Reshaping a minibinder against a DUF3847 domain

The surface this binder covers is mostly helical, with a patch of hydrophobic side chains, several acidic residues around it and a loop along one side. It belongs to a DUF3847 domain-containing protein, and the 84-residue minibinder meets it chiefly through its third helix.

The target sequence: MEALNRKPDLSPRRSMMLDEQTRIEEIGMTVREQRRIACDKHLSDEDKGLCVIAAKILVNGQRIVFDDLMDCFTTEELEKITAFLFPDKAEDGEKKA

The starting binder: SKEEFIRKIERILRKLRKIARRIRELSGDGDNIERVIDRLEREFEEVKRRGSREEVVRRLRLKVVMVYVFFSNLLEVLEQELNN

This is the structural model for those sequences.
């Protein structure tokens, strides 16, 4: 009866300051949550992206929801958060040298 | 400006094509992301052809960025699963 007694470590990994009053922290995302978002037929591909951001961050130490992203951030701010979460990987190795 | 938004959309669409290639390499199946990219490109060409207002271009940029977020995360998950 010993169920797997392992819990994922979802504590904050790193942070950025979006502005002087707003700290964004990256947290982990479970495989189940990723699959729920990916397989949700009621979400557009755009909305799936917003759900990923909401699931992967804390804002000033607090979990947020999809509507908070829609209502509380400018598009430019969402792009900064995106760059923080998915930093450029150095052009992925030039095609040819 | 509208030209800046257009250039950003172009850049992100190029990144999405690279992600699609990597997803196909890692999973053997890139058809879904490729269909999404094709749809976004058709929408983008229509927006450019109409001479759409800046607000319309800005909304398309957000849509493209959010699609980029979703597939970037999917690729990250696939890379993690295969590196184990």

All structures and effects described here are computed predictions, judged at the binding interface, and none is measured. Each round makes one or more replacements in the parent, the best design so far. Replaced residues always belong to the binder, and the partners they touch belong to the target.

What happens with K63R, where the third helix's Lys63 rests against the target's Glu46? The replacement is computed to be unfavorable. Arginine keeps both the charge and the contact, while the binder's Val69 loses the target's Thr82. These small differences offer no clear explanation.

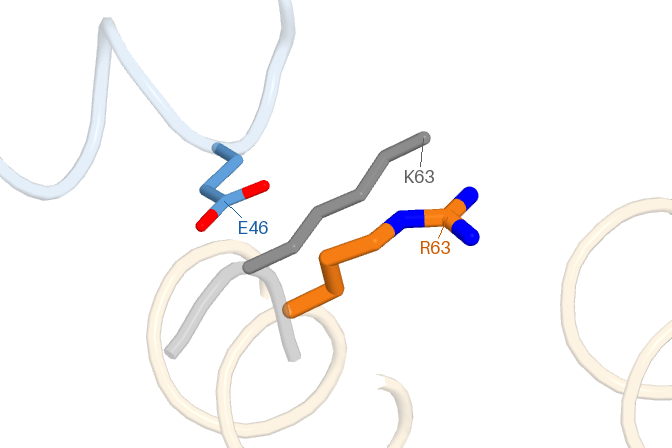
K63R beside Glu46, with the old side chain gray, the new one orange and target residues blue. Throughout, dashed lines are the polar contacts of just the one model drawn; the text counts only contacts that most of the models share.

How does R61Q/K63R/V65I fare? In the same helix, Arg61 forms a salt bridge with Glu79, Lys63 meets Glu46, and Val65 grazes Glu79 and Thr82. The set is computed to be unfavorable. Arg63 now pairs with Glu46 and Ile65 packs against Thr82, but Gln61 holds no lasting contact. Losing the Glu79 bridge may outweigh those gains.

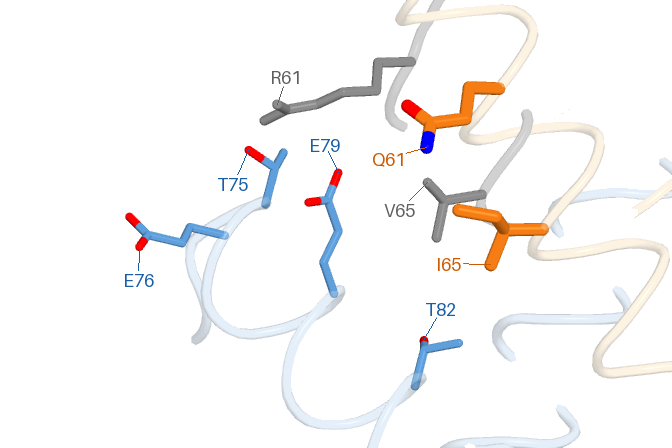
V65I and R61Q near the target's Glu79 and Thr82.

What about V69A, which trims a third-helix valine lying against Gly49, Val52, Ile53, Thr82 and Phe86? This is computed to be favorable, and it enters the parent. Ala69 touches only Ile53 and Phe86. Perhaps the spot is tight, and a lone methyl group lets the helix settle more comfortably.

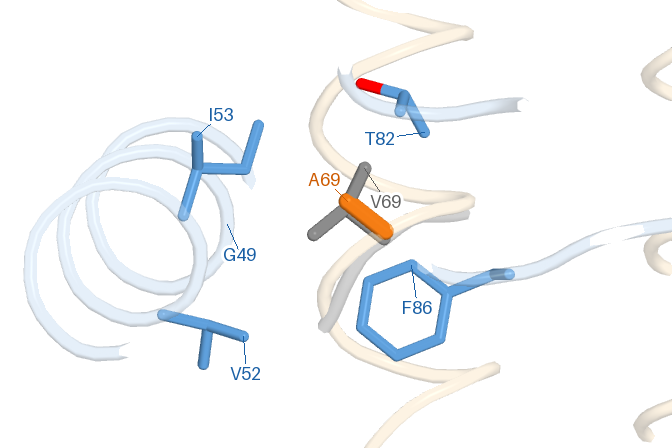
V69A among the target's Gly49, Val52, Ile53, Thr82 and Phe86.

And L62A, at a third-helix leucine that leans on the target's Thr75 and Leu78? Here the computed effect is unfavorable. Alanine keeps Thr75 and lets go of Leu78, although that loss alone may not account for the result.

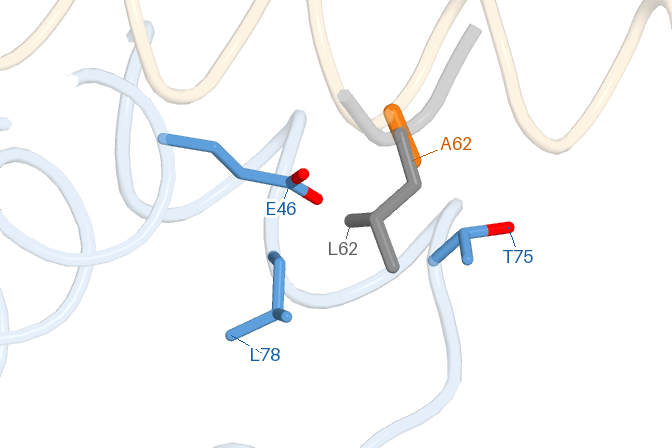
L62A beside the target's Thr75 and Leu78.

What does R58T do, one turn earlier, where Arg58 only brushes Thr75? It is computed to be unfavorable. Threonine brushes the same residue, so the contacts leave the cause open.

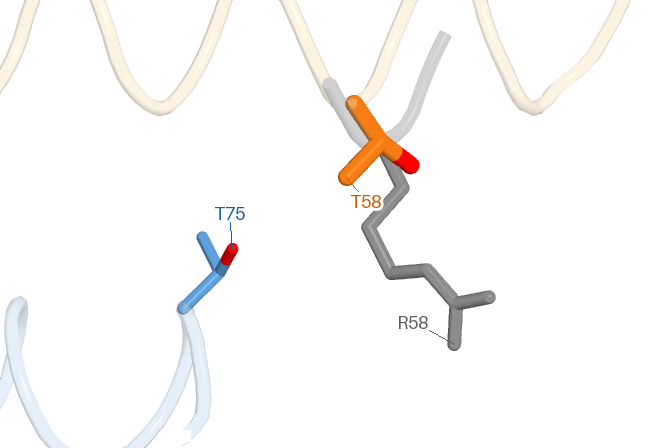
R58T near the target's Thr75.

How about R58Y/K63R/F70M? Arg58 skims Thr75, Lys63 meets Glu46, and Phe70, further along the helix, packs against Ala38 and Lys48. Together they are computed to be strongly unfavorable. No reliable binding arrangement emerges, so there are no new contacts to inspect and no single replacement to blame.

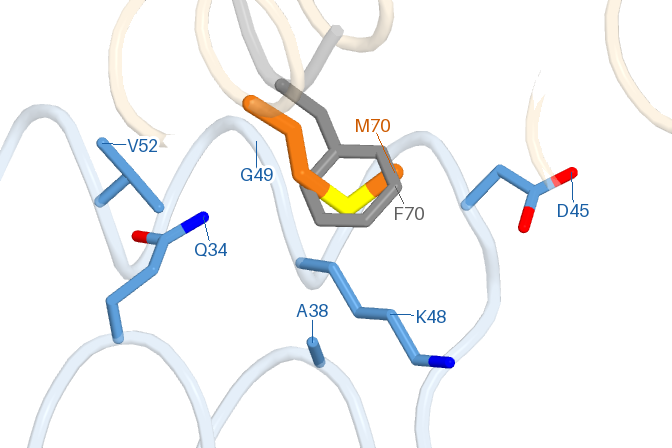
F70M with the target's Ala38, Asp45 and Lys48.

What follows from K18R/R61A/L78A? The binder's Lys18, in the first helix, and its Leu78, in the third, have no stable partners, while Arg61 pairs with Glu79. The trio is computed to be unfavorable. Positions 18 and 78 remain unengaged, and Ala61 hardly reaches Glu79. As with glutamine here, the missing salt bridge is the likely cost.

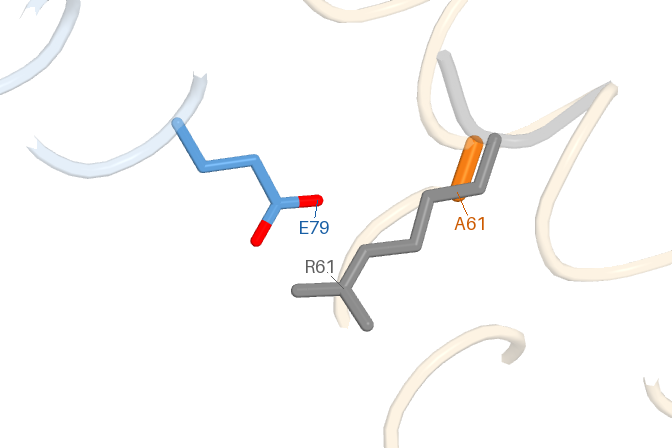
R61A opposite the target's Glu79.

Where does K15M/A69S lead? Lys15, in the first helix, bridges to Asp88 in the target's loop, and Ala69 touches Ile53 and Phe86. The computed outcome is unfavorable. Ser69 adds Gly49 and a hydrogen bond to Thr82, while Met15 lies against Asp88 with no charge to offer. The lost bridge or a hydroxyl in hydrophobic surroundings could be responsible.

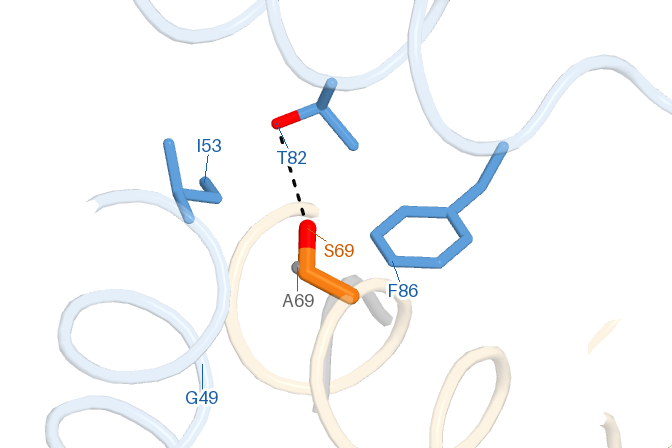
A69S with the target's Gly49, Ile53, Thr82 and Phe86.

What comes of M66T/V67H, in the middle of the third helix? Met66 spans Glu46, Leu50 and Ile53, and Val67 sits against Asp45. The pair is computed to be about neutral, and the parent stands. Thr66 gives up Ile53, while His67 adds Glu46. Gains and losses here and elsewhere may cancel.

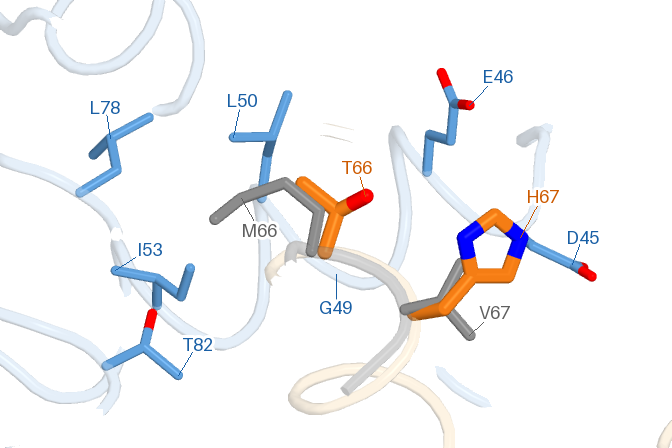
M66T and V67H facing the target's Asp45, Glu46, Leu50 and Ile53.

How does the interface respond to K15Y/K63E, which replaces the lysines at Asp88 and Glu46? This is computed to be strongly unfavorable. Tyr15 leaves Asp88 and merely grazes Lys89, and Glu63 puts a negative charge beside Glu46. A lost attraction and a new repulsion probably add up.

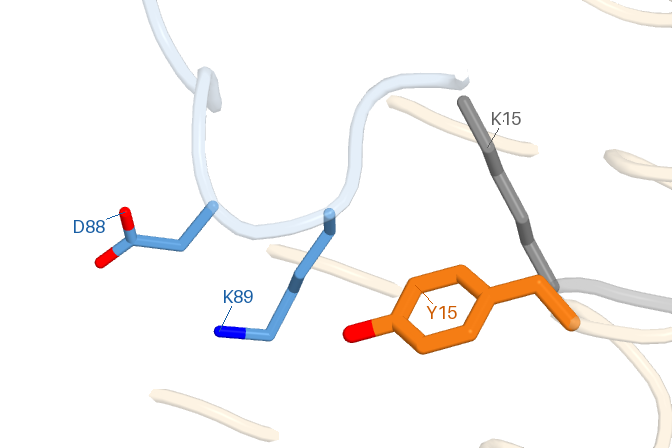
K15Y near the target's Asp88 and Lys89.

What is the effect of A69V/F70M/V77I? Along the third helix, Ala69 touches Ile53 and Phe86, Phe70 touches Ala38 and Lys48, and Val77 touches Gln34. A large unfavorable change is computed. Val69 regains Gly49 and Val52, Met70 trades Ala38 for Asp45, and Ile77 adds Arg35. Valine already fared worse than alanine at 69, and losing the aromatic ring at 70 may compound that.

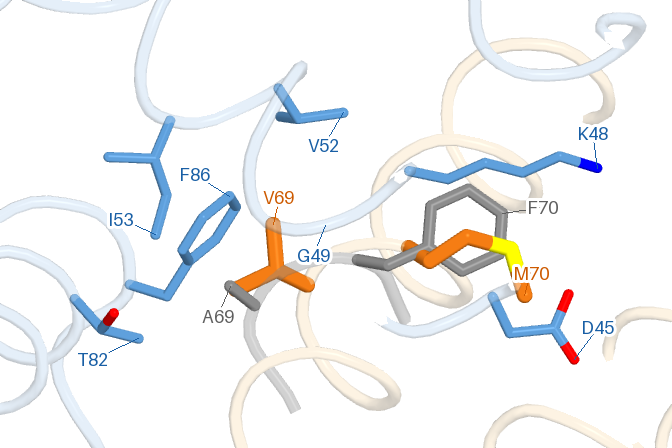
A69V and F70M with the target's Asp45, Lys48, Val52, Ile53 and Phe86.

What about L62S/L74Q? Leu62 packs on the target's Thr75 and Leu78, while Leu74, also in the third helix, just reaches Gln34. The computed effect is roughly neutral, so neither is kept. Gln74 stays marginal, and Ser62 retains only Thr75. Alanine lost the same contact and fared worse, a difference the contacts do not explain.

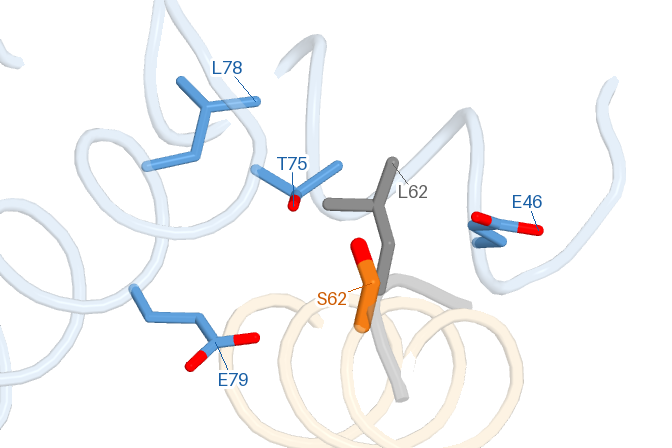
L62S beside the target's Thr75 and Leu78.

How does K18Y/R58K/V65Y compare? Lys18 has no regular partner, Arg58 brushes Thr75, and Val65 now packs against Glu79 and Thr82. The set is computed to make little difference and is left behind. Tyr18 stays unengaged, Tyr65 keeps valine's partners, and Lys58 bridges to the target's Glu76. Evidently an extra salt bridge need not improve a design.

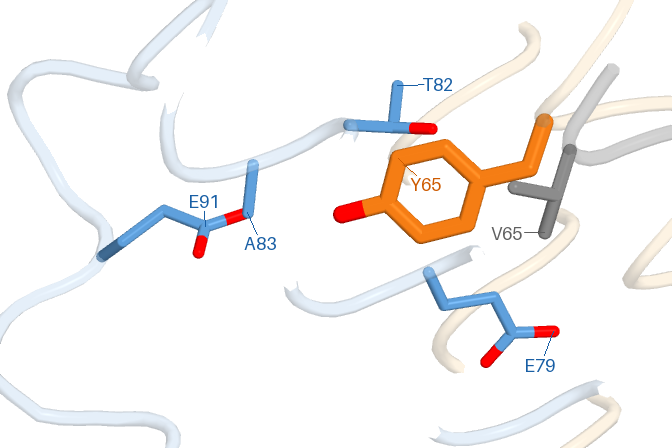
V65Y against the target's Glu79 and Thr82.

What happens with V36I/M66R/V77D? Val36, in the second helix, touches Asp45, Met66 covers Glu46, Leu50 and Ile53, and Val77 meets Gln34. The combination is computed to be strongly unfavorable, and the binder cannot be placed with confidence. Charges at two formerly nonpolar contacts are a plausible cause, especially arginine facing Leu50 and Ile53.

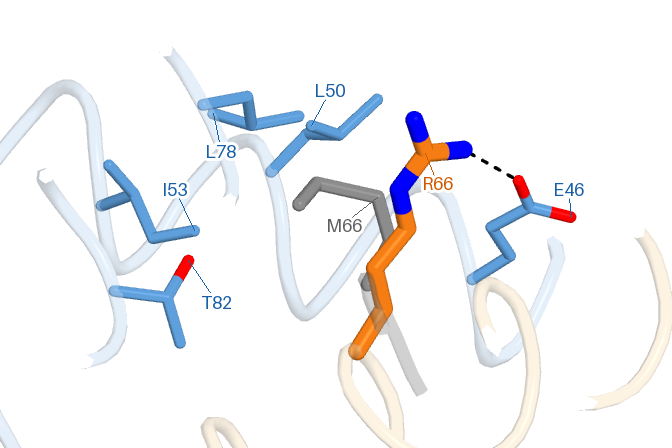
M66R with the target's Glu46, Leu50 and Ile53.

And L62Q/F70E/N73Y? Leu62 meets the target's Thr75 and Leu78, and Phe70 meets Ala38 and Lys48. A turn later, Asn73 lies against Val52 and Phe86 and hydrogen-bonds to Lys56. These are computed to be highly unfavorable, with no dependable model of the complex. Glutamate may be a poor substitute for the ring, and tyrosine may crowd asparagine's place.

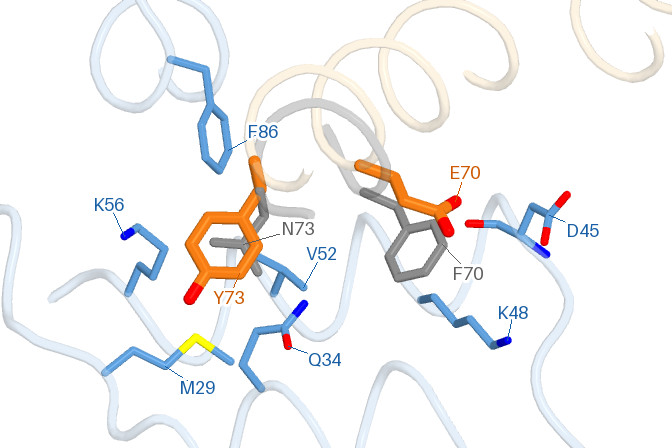
N73Y and F70E near the target's Lys48, Val52, Lys56 and Phe86.

What does K15R/K18R/V36A bring? Lys15 pairs with Asp88, Lys18 has no steady partner, and Val36 rests on Asp45. The set is computed to be favorable, and all three join the parent. Both arginines form salt bridges with Asp88, while Ala36 nearly withdraws from Asp45. A firmer hold on the loop may explain the gain, though no replacement is isolated.

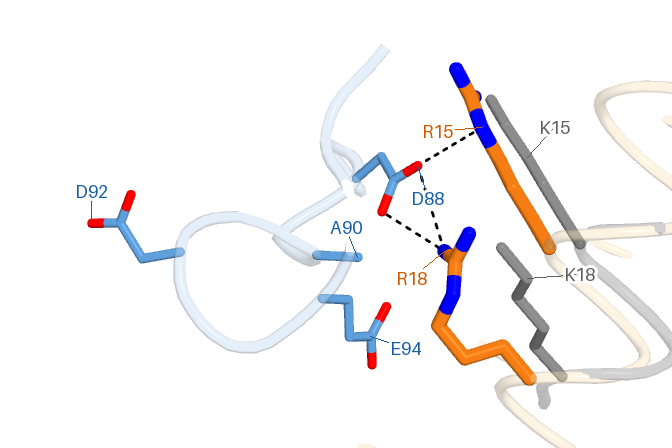
K15R and K18R around the target's Asp88.

How does A69F/F70D play out, with Ala69 facing Ile53 and Phe86, and Phe70 facing Ala38 and Lys48? The computed result is strongly unfavorable, and no trustworthy pose remains. A ring may not fit where alanine outdid valine, and aspartate removes a broad nonpolar surface at 70.

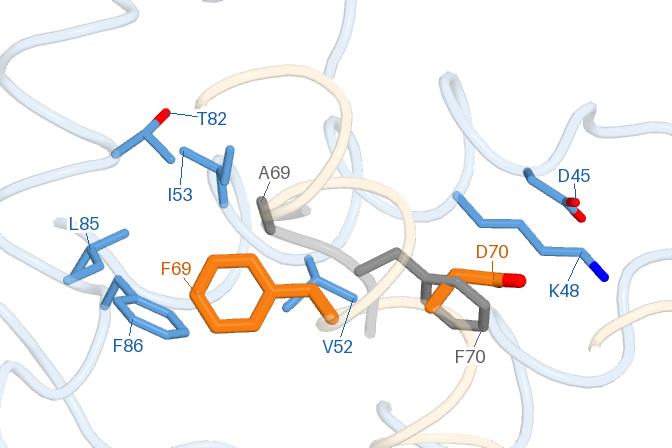
A69F and F70D with the target's Lys48, Ile53 and Phe86.

What about L62F/E76R? Leu62 touches the target's Thr75 and Leu78, and the binder's Glu76, late in the third helix, pairs with Lys56. This is computed to be favorable, and both are carried forward. Phe62 keeps leucine's partners and adds Glu79, including a backbone hydrogen bond. Arg76 bridges to Glu26, hydrogen-bonds to Leu85's backbone and packs against Phe86. Together these gains seem to outweigh Arg76's proximity to the positive Arg14 and Lys56, and the loss of the binder's Arg18 bridge to Asp88.

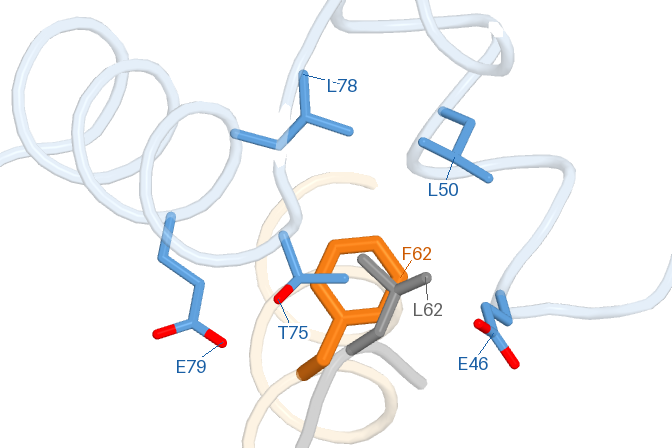
L62F with the target's Thr75, Leu78 and Glu79.

What does M66Y do, with Met66 now touching the target's Glu46, Leu50, Ile53 and Leu78? It is computed to be strongly unfavorable. Tyrosine keeps those partners, but the binder's Phe62 loses the target's Leu78, and its Tyr68 loses Thr82. The rigid ring probably disturbs packing that flexible methionine accommodates.

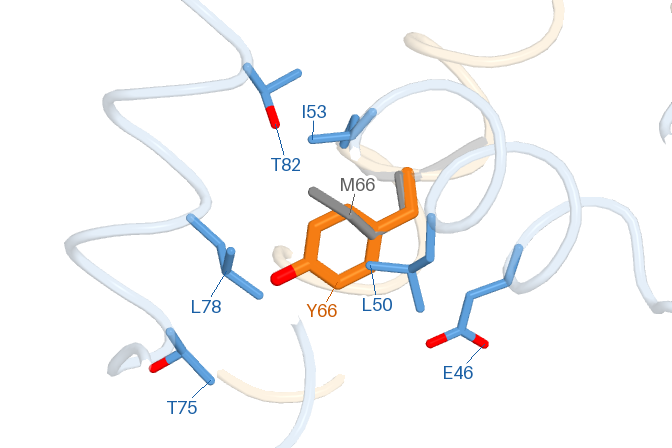
M66Y among the target's Glu46, Leu50, Ile53 and Leu78.

The best design therefore carries K15R/K18R/V36A/L62F/A69V's reverse, V69A, and E76R. It is computed to be far more favorable than the start, with a confidently predicted interface.

Its sequence: SKEEFIRKIERILRRLRRIARRIRELSGDGDNIERAIDRLEREFEEVKRRGSREEVVRRLRFKVVMVYAFFSNLLRVLEQELNN

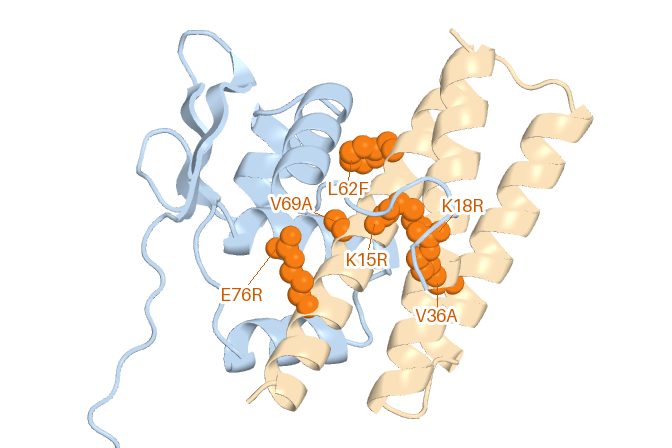
The final complex, with the target pale blue, the binder pale orange and side chains that differ from the start as orange spheres.

The predictions favor a binder whose third helix fits closely over the target's Leu50, Ile53, Leu78 and Phe86. That means small alanine at 69, flexible methionine at 66 and phenylalanine at 70, with Asn73 reaching the target's Gln34. Every design lacking Phe70 fares far worse, though each carries other replacements too. Phenylalanine at 62 and arginine at 76 are favored as a pair.

Around this core, the predictions favor positive binder residues facing the target's acids: Arg15 at Asp88, Arg39 at Asp45, Arg58 at Glu76, Arg61 at Glu79 and Lys63, in preference to arginine, at Glu46. They argue against extra bulk at 69, tyrosine or arginine at 66, acids at 63 or 70, and giving up the charges at 15 and 61.